Mutating a minibinder against a CatB-related O-acetyltransferase

The target was a CatB-related O-acetyltransferase from Pseudomonadaceae, or possibly one domain of it: MKKNFKVYCFLRELIMLFRIYRHRWASISKRTWVVPKQSYIARDLVVGDYGFIGGGCTIYPGVTIGRFVLIAPNVSIVGADHEFNLVGVPMCFSGRQPLPATRIGDDVWIGTSSIIMVGVSIGHGSIIAAGSVVTKNVPDFAIVGGAPAKVIRYRFDTEQERNQHLKMLRKINSYGYLVRDL

The starting binder was a 92-residue minibinder: SKKEDKEFAVLAFSAGIKLVKLYLKYSKKKRKEAEKALKALKKYLKKAKDGSKIYSVEESSKIQSDLVKFLLKNPDRKLADKLFNVLLKIFS

This is the structural model for those sequences.
């Protein structure tokens, strides 16, 4: 498409204003593209700028996400354990623990069909491979995969590169490349 | 470029006029404010077309975003859907 890039970004933001209104999302940036089709996204979701959340996602309450997120379709951020140690009481009658906060950093990529347990922290710059089940915190820049997810390797070769990457991200205040579905 | 800014401003203000007219057709709420917005948008469009003012993409975008936020303060979901469909047609 050879249409003006600024026009394209403007149209995306207008569409997101309508989506935010329709779904009563209190804290989702209009600069983050959220596909609402077949999604169950809590109204309290916090998402920074310049992200993408695909369709078919389930996101429980208490989730905070930074800038530049890439959440592929069919990702679940779910959980809340039932009590299971009450002798003589079935688990479905035992109540649930309080819903913990979930924090996801900047520049995080979550692959399709991954499951993220509520209460974890997912570090800046990390990648969750498709189909992973994340039950524990993910360090900054870690690439994790599997069920349960384990660290496979880290982005970049050195800590200096990782620090420089984060420094440069803080300077970004406009769109770069955008997925175009309009 | 100056040409691109003019083209965008004309498109945005024309779109805004269509949205406010649709709002006034179906809403009884905040009509005086909507009529004021319509009058202002017609004036902005005239100035953009005749070149007496050059609206940057940023200025035109802010005017349009503020307009959409105002129109969406109406809780009528059917009206909001109509406004959305008109926007999609204009910018498709």
């Amino acid at each position: 498409m050879k249409k003006n890039f600024k026009v394209y970004c403007f149209l995306r933001e207008l569409i997101m204003l309508f989506r935010i209104y329709r779904h009563r999302w209190a804290s989702i940036s209009k600069r983050t593209w959220v596909v609402p089709k077949q999604s169950y996204i809590a109204r309290d979701l916090v998402v920074g700028d310049y992200g993408f959340i695909g369709g078919g996602c389930t996101i429980y309450p208490g989730v905070t996400i930074g800038r530049f997120v890439l959440i592929a379709p069919n990702v679940s951020i779910v959980g809340a354990d039932h009590e299971f140690n009450l002798v003589g009481v079935p688990m479905c009658f035992s109540g649930r623990q309080p819903l913990p906060a979930t924090r996801i950093g900047d520049d995080v990529w979550i692959g399709t069909s991954s499951i993220i347990m509520v209460g974890v922290s997912i570090g800046h710059g990390s990648i969750i491979a498709a189909g992973s089940v994340v039950t524990k915190n993910v360090p900054d820049f870690a690439i994790v995969g599997g069920a349960p997810a384990k660290v496979i390797r880290y982005r970049f070769d050195t800590e200096q590169e990782r620090n420089q990457h984060l420094k440069m991200l803080r300077k970004i205040n406009s769109y770069g490349y955008l997925v175009r579905d309009l | 470029s100056k040409k691109e800014d003019k083209e965008f401003a004309v498109l945005a203000f024309s779109a805004g006029i269509k949205l406010v007219k649709l709002y006034l057709k179906y809403s009884k709420k905040k009509r005086k404010e909507a009529e004021k917005a319509l009058k202002a948008l017609k004036k902005y469009l005239k100035k953009a077309k005749d070149g007496s003012k050059i609206y940057s993409v940023e200025e035109s975008s802010k005017i349009q975003s503020d307009l959409v936020k105002f129109l969406l303060k109406n809780p009528d979901r059917k009206l909001a859907d109509k406004l959305f469909n008109v926007l999609l047609k204009i910018f498709s």

The site lay along a target helix with a hydrophobic stripe of Val7, Phe10, Leu11, Leu14, Ile15, Leu17, Phe18 and Tyr21, flanked by Lys6 and Arg22. The binder covered it mainly with helices 3 and 4, helped by their connecting loop and helix 1. Nothing was measured; all structures and outcomes here are computed predictions. Each design mutated the best binder so far, called the template.

The first design, with serine 61 to tyrosine, aspartate 76 to leucine and leucine 83 to valine, was predicted to bind the target worse than the start. Ser61 in helix 3 had rested on target Phe10, Leu83 in helix 4 on target Phe18, and the loop's Asp76 had grazed target Tyr21. The variant could not be placed reliably, so crowding at 61 and lost packing at 83 are only guesses.

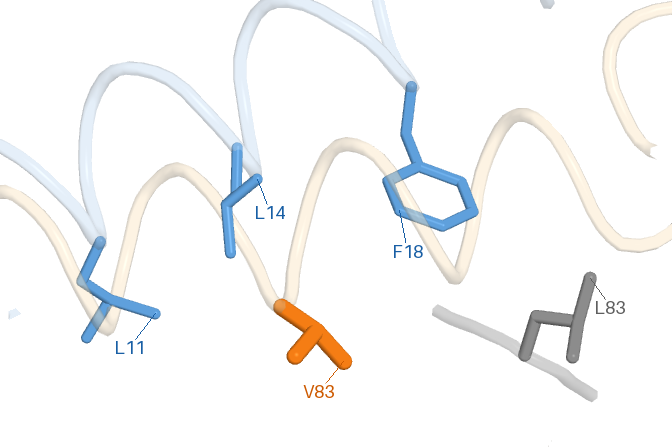
Leucine 83 to valine, overlaid on the template pose near target Leu11, Leu14 and Phe18, with the old side chain gray, the new one orange and target residues blue. In every panel, a dashed line is a polar contact in that particular model; the text goes by what most predictions agree on, which may be fewer bonds.

The arginine 77 to tyrosine variant showed poorer predicted binding. Arg77, in helix 4, had sat near target Arg22, where removing a positive charge might have eased repulsion. Instead the binding mode became uncertain, which the contacts do not explain.

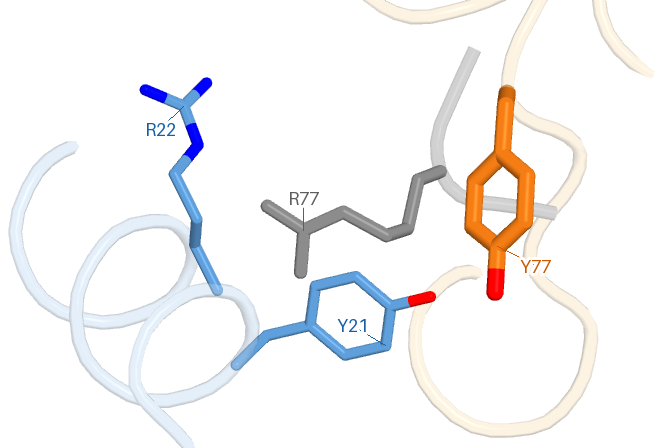
Arginine 77 to tyrosine, overlaid on the template pose beside target Tyr21 and Arg22.

Alanine 12 to valine, serine 65 to threonine and phenylalanine 84 to tyrosine were modeled together and appeared to enhance binding. Val12 in helix 1 now brushed target Phe10, where alanine had made no steady contact. Thr65 in helix 3 kept serine's light contacts, and Tyr84 in helix 4 stayed against target Ile15 and Phe18. Binder Leu72 also gained packing against target Leu17. Slightly larger side chains may have tightened the fit, though none can be credited alone. This became the template.

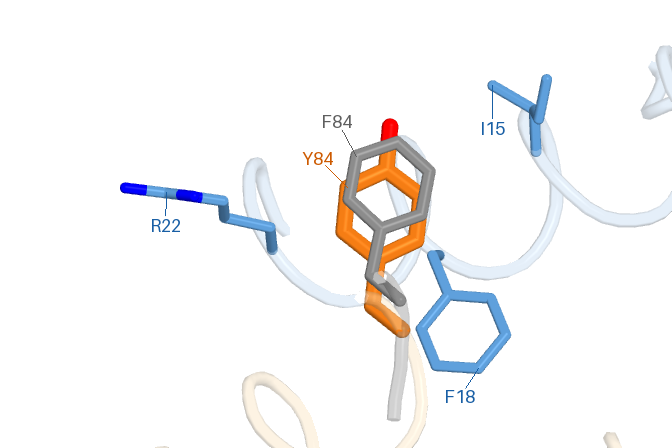
Phenylalanine 84 to tyrosine, with target Ile15, Phe18 and Arg22.

Given arginine 77 to methionine, predicted binding dropped sharply. In the new template Arg77 lay near both Arg22 and Arg24 of the target, yet a long, neutral replacement left the complex poorly defined.

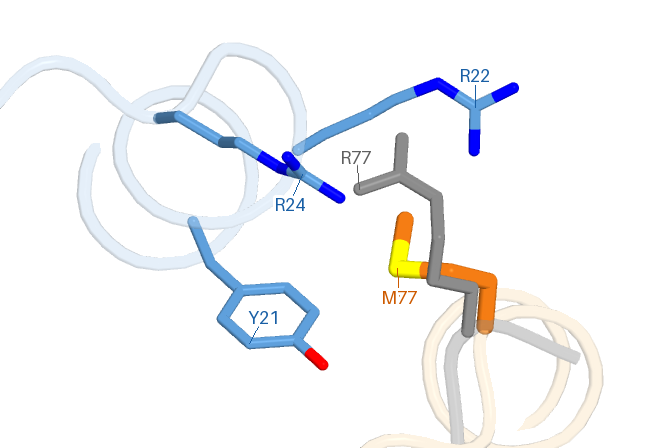
Arginine 77 to methionine, with target Tyr21, Arg22 and Arg24.

For leucine 72 to aspartate, tyrosine 84 back to phenylalanine and leucine 87 to valine, computed binding was far down. Leu72 in helix 3 had covered target Leu17, Phe18 and Tyr21, Tyr84 target Ile15 and Phe18, and Leu87 in helix 4 target Leu14 and Phe18. No dependable arrangement emerged. All three bordered the same aromatic ring, which a carboxylate and a shorter aliphatic side chain would probably cover poorly.

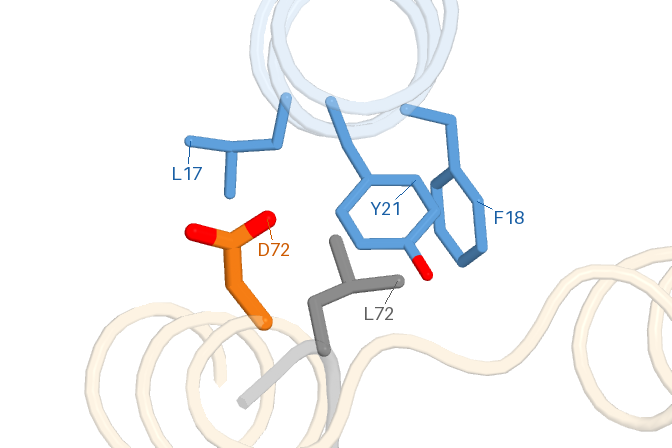
Leucine 72 to aspartate, overlaid on the template pose beside target Leu17, Phe18 and Tyr21.

With serine 61 to valine, asparagine 74 to leucine and arginine 77 to glutamine, the binder was predicted to fall far short of the template. Ser61 had touched target Phe10, the loop's Asn74 had made a backbone hydrogen bond to target Tyr21, and Arg77 had neighbored the target arginines. The new contacts were unresolved, but earlier designs suggest that losing Arg77 could have been enough.

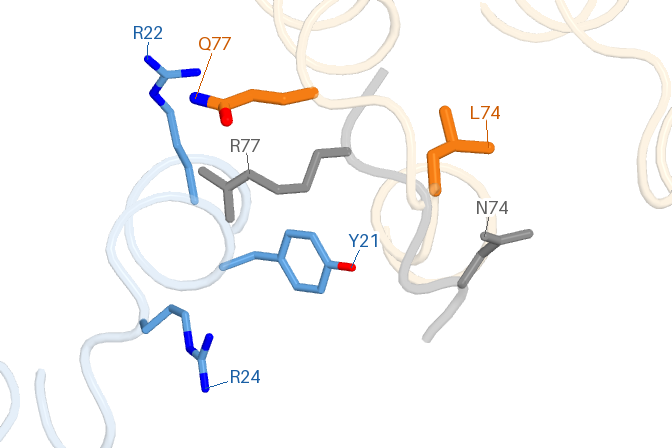
Arginine 77 to glutamine and asparagine 74 to leucine, with target Tyr21, Arg22 and Arg24.

The arginine 77 to lysine variant was expected to bind the target much worse. Lysine kept the charge that had lain near target Arg22 and Arg24, but the binder again found no convincing position. Charge alone therefore seems not to be the issue. The guanidinium group's shape or hydrogen bonding may matter, although the contacts do not show how.

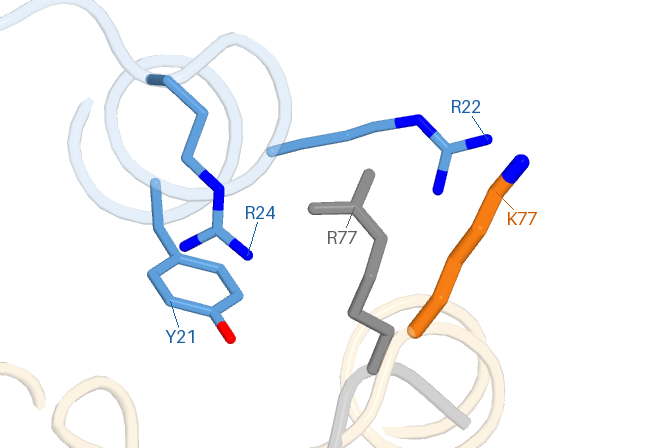
Arginine 77 to lysine, with target Tyr21, Arg22 and Arg24.

The proline 75 to isoleucine variant showed essentially unchanged binding in the prediction. This loop position kept its backbone hydrogen bond to target Tyr21, an interaction that need not depend on the side chain. Binder Asn74 lost its own bond to that tyrosine, Glu58 its salt bridge to target Lys6, and Lys69 its packing against target Leu17, at no evident net cost. The template was kept.

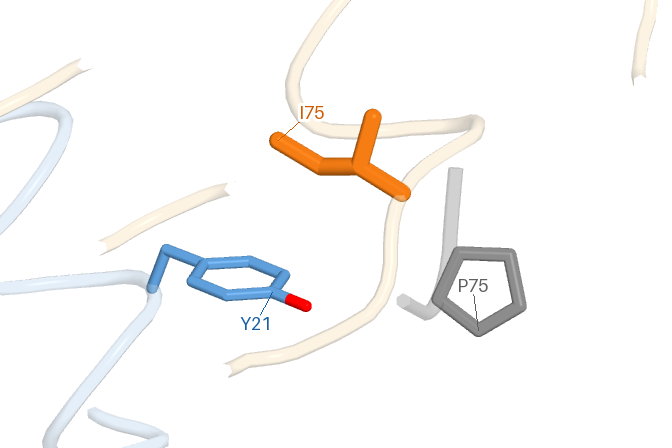
Proline 75 to isoleucine, with target Tyr21.

Modeled together, valine 68 to alanine, lysine 69 to serine and arginine 77 to aspartate appeared to impair binding severely. In helix 3, Val68 had nestled among target Leu14, Leu17 and Phe18, while Lys69 lay against target Leu17 and near target Lys30. On paper the charges now suited the basic target better, yet no trustworthy complex formed. Lost packing, the loss of Arg77 or both could be responsible.

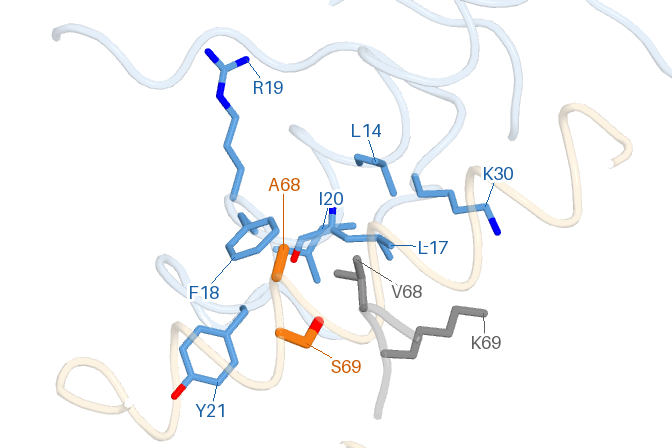
Valine 68 to alanine and lysine 69 to serine, overlaid on the template pose near target residues including Leu14, Leu17, Phe18 and Lys30.

Given valine 57 to tyrosine, leucine 83 to methionine and leucine 87 to arginine, predicted binding fell steeply. Val57 in helix 3 had met target Lys6, and both leucines had pressed against target Phe18. The variant's placement was doubtful. Putting a charged arginine against the hydrophobic stripe is a plausible cause, but it was not tested alone.

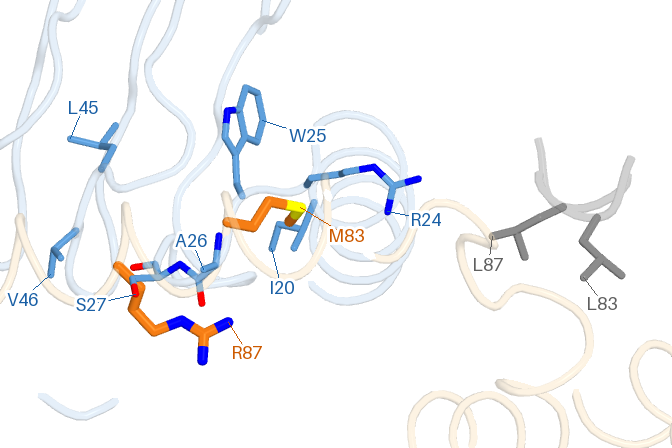
Leucine 87 to arginine and leucine 83 to methionine, overlaid on the template pose, with target residues including Ile20, Arg24 and Trp25.

For asparagine 74 to serine, computed binding was down. Serine preserved the backbone hydrogen bond to target Tyr21, but the neighboring binder Pro75 lost its own. The asparagine side chain may help set the shape of the loop.

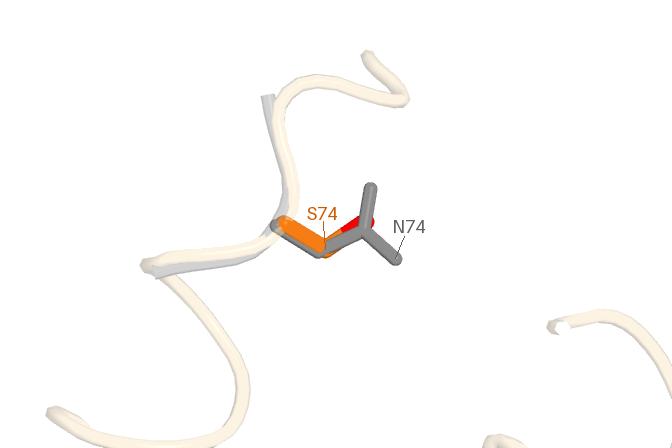
Asparagine 74 to serine, with no target residue near enough to be drawn.

With glutamine 64 to valine, the binder was predicted to outperform the template by a wide margin. This helix 3 position lay against target Phe10 both before and after, and a compact hydrophobic side chain presumably suited the ring better than a flexible amide. Elsewhere, binder Phe8 gained packing against target Lys6, binder Leu11 reached target Val7, and binder Tyr84 formed a hydrogen bond to target Arg19. Binder Glu58 lost its salt bridge to target Lys6, and Lys69 no longer lay by target Leu17 or Lys30. This design became the template.

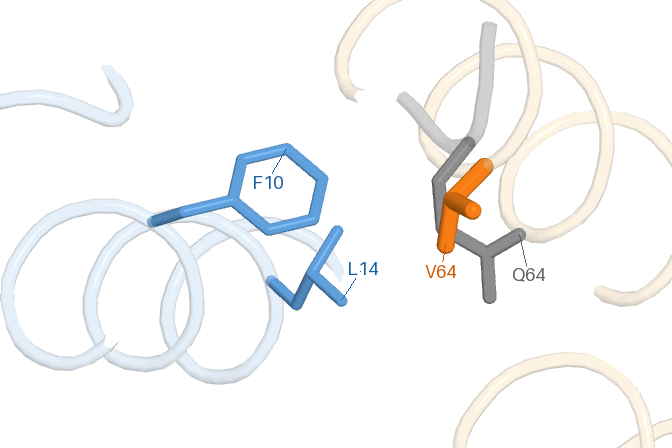
Glutamine 64 to valine, with target Phe10 and Leu14.

The valine 68 to alanine variant was predicted to bind the target far worse. Valine had spanned target Leu14, Leu17 and Phe18, and trimming two methyl groups was enough to leave the binder without a clear position. Alanine probably left a hollow in the middle of the interface.

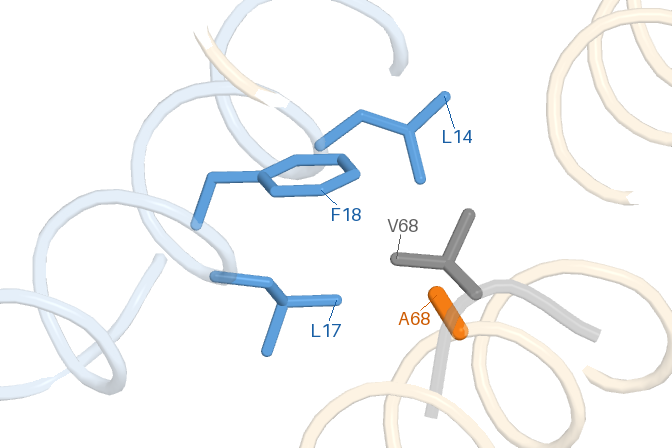
Valine 68 to alanine, with target Leu14, Leu17 and Phe18.

The design with valine 12 to tyrosine, valine 64 to phenylalanine and proline 75 to valine showed much poorer predicted binding. Val12 and Val64 had both been seated against target Phe10, while Pro75 by now only skimmed target Tyr21. Two added aromatic rings may have overfilled the space around target Phe10, though the resulting structure was too uncertain to confirm it.

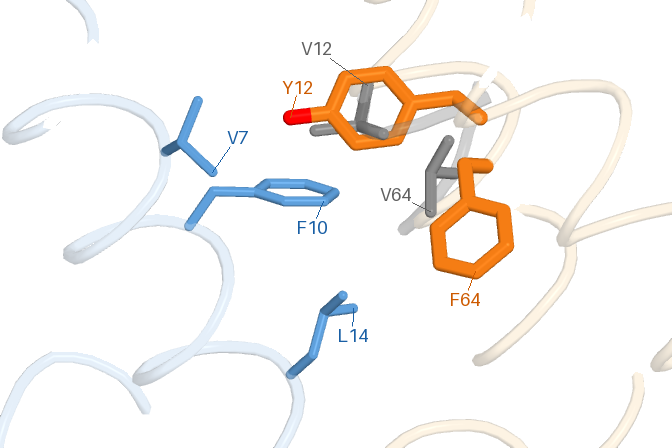
Valine 64 to phenylalanine and valine 12 to tyrosine, with target Val7, Phe10 and Leu14.

Leucine 83 to isoleucine, modeled alone, appeared to impair binding greatly. Leucine had leaned on target Phe18, and its isomer gave no reliable complex. Hydrophobicity was evidently insufficient. Branching at the beta carbon, shared by the valine tried here earlier, may fit the ring or the binder's own helix less well.

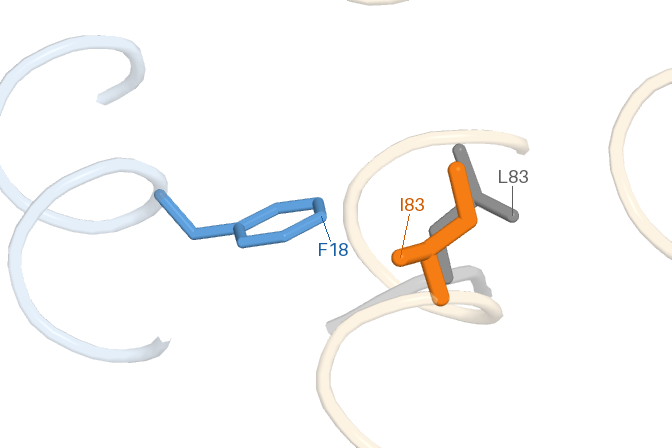
Leucine 83 to isoleucine, overlaid on the template pose beside target Phe18.

Given leucine 72 to glutamate, alanine 80 to leucine and phenylalanine 91 to asparagine, predicted binding stayed about level. Glu72 still lay against target Phe18 and Tyr21, perhaps through the extra methylene that aspartate lacks. It let go of target Leu17, which binder Lys69 picked up. In helix 4, Leu80 only grazed target Phe18 and Tyr21, whereas alanine had packed against the tyrosine. Asn91 kept contact with target Tyr8, Leu11 and Ile15 but not Arg12, and binder Asn74 lost its backbone hydrogen bond. Gains and losses may have canceled, and these mutations were not carried forward.

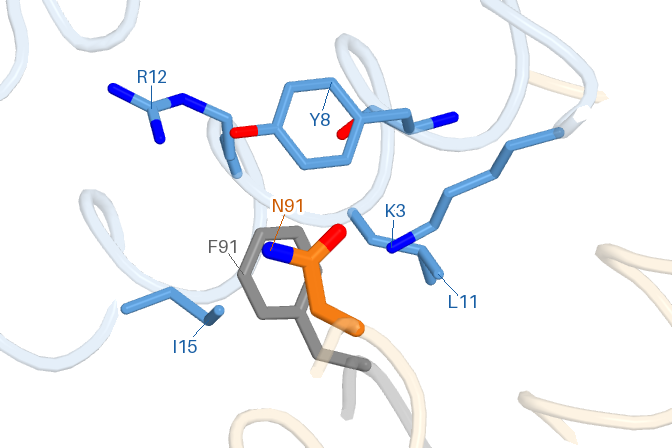
Phenylalanine 91 to asparagine, with target Lys3, Tyr8, Leu11, Arg12 and Ile15.

For valine 12 back to alanine, leucine 87 to aspartate and phenylalanine 91 to leucine, computed binding was sharply down. Val12 had met target Phe10, Leu87 target Leu14, Ile15 and Phe18, and Phe91 the patch around target Leu11. The variant had no well-defined binding mode. Burying a carboxylate at 87 seems the likeliest cause, though the other two mutations may have contributed.

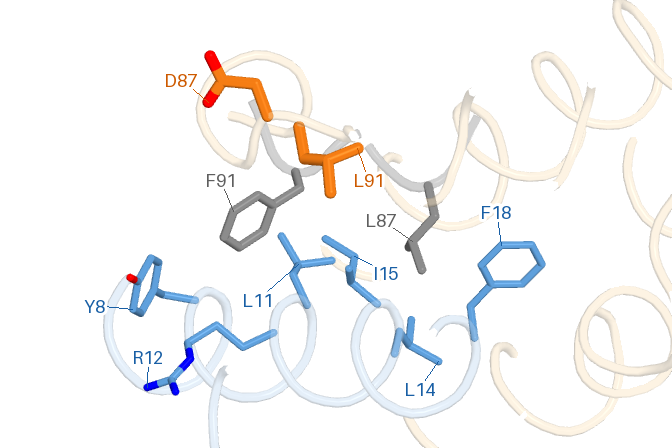
Phenylalanine 91 to leucine and leucine 87 to aspartate, with target Tyr8, Leu11, Arg12, Leu14, Ile15 and Phe18.

The best design overall carried alanine 12 to valine, glutamine 64 to valine, serine 65 to threonine and phenylalanine 84 to tyrosine. It was predicted to bind far better than the start, with a confidently modeled interface.

Its sequence was: SKKEDKEFAVLVFSAGIKLVKLYLKYSKKKRKEAEKALKALKKYLKKAKDGSKIYSVEESSKIVTDLVKFLLKNPDRKLADKLYNVLLKIFS

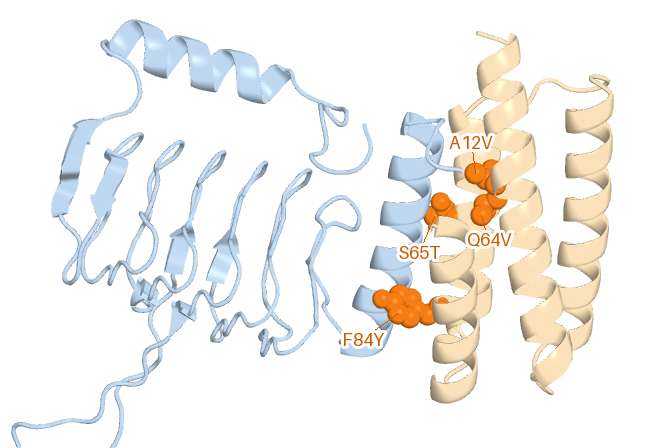
The final complex, with the target pale blue, the binder pale orange and the side chains that differ from the start as orange spheres.

Against this target, the predictions favor closely fitted hydrophobic side chains along the helical stripe. Around target Phe10 they favor compact residues beside binder Phe8 and Ser61, most clearly valine at 64 and probably valine at 12. Around target Leu14, Ile15 and Phe18 they favor binder Val68, Leu83 and Leu87, with Tyr84 both packing and hydrogen bonding to target Arg19. Near the loop they favor keeping binder Asn74 and Arg77, the latter despite its positive neighbors, and the best design also retained the salt bridge from binder Asp81 to target Arg22.

The predictions argue against shrinking binder position 68, beta branching at 83 and replacing Arg77. Less certainly, because the evidence came from combined mutations, they argue against a charge at 87 and large rings at 12 and 64. Binder position 75 tolerated isoleucine, and 72, 80 and 91 tolerated one joint change, but neither design improved predicted binding.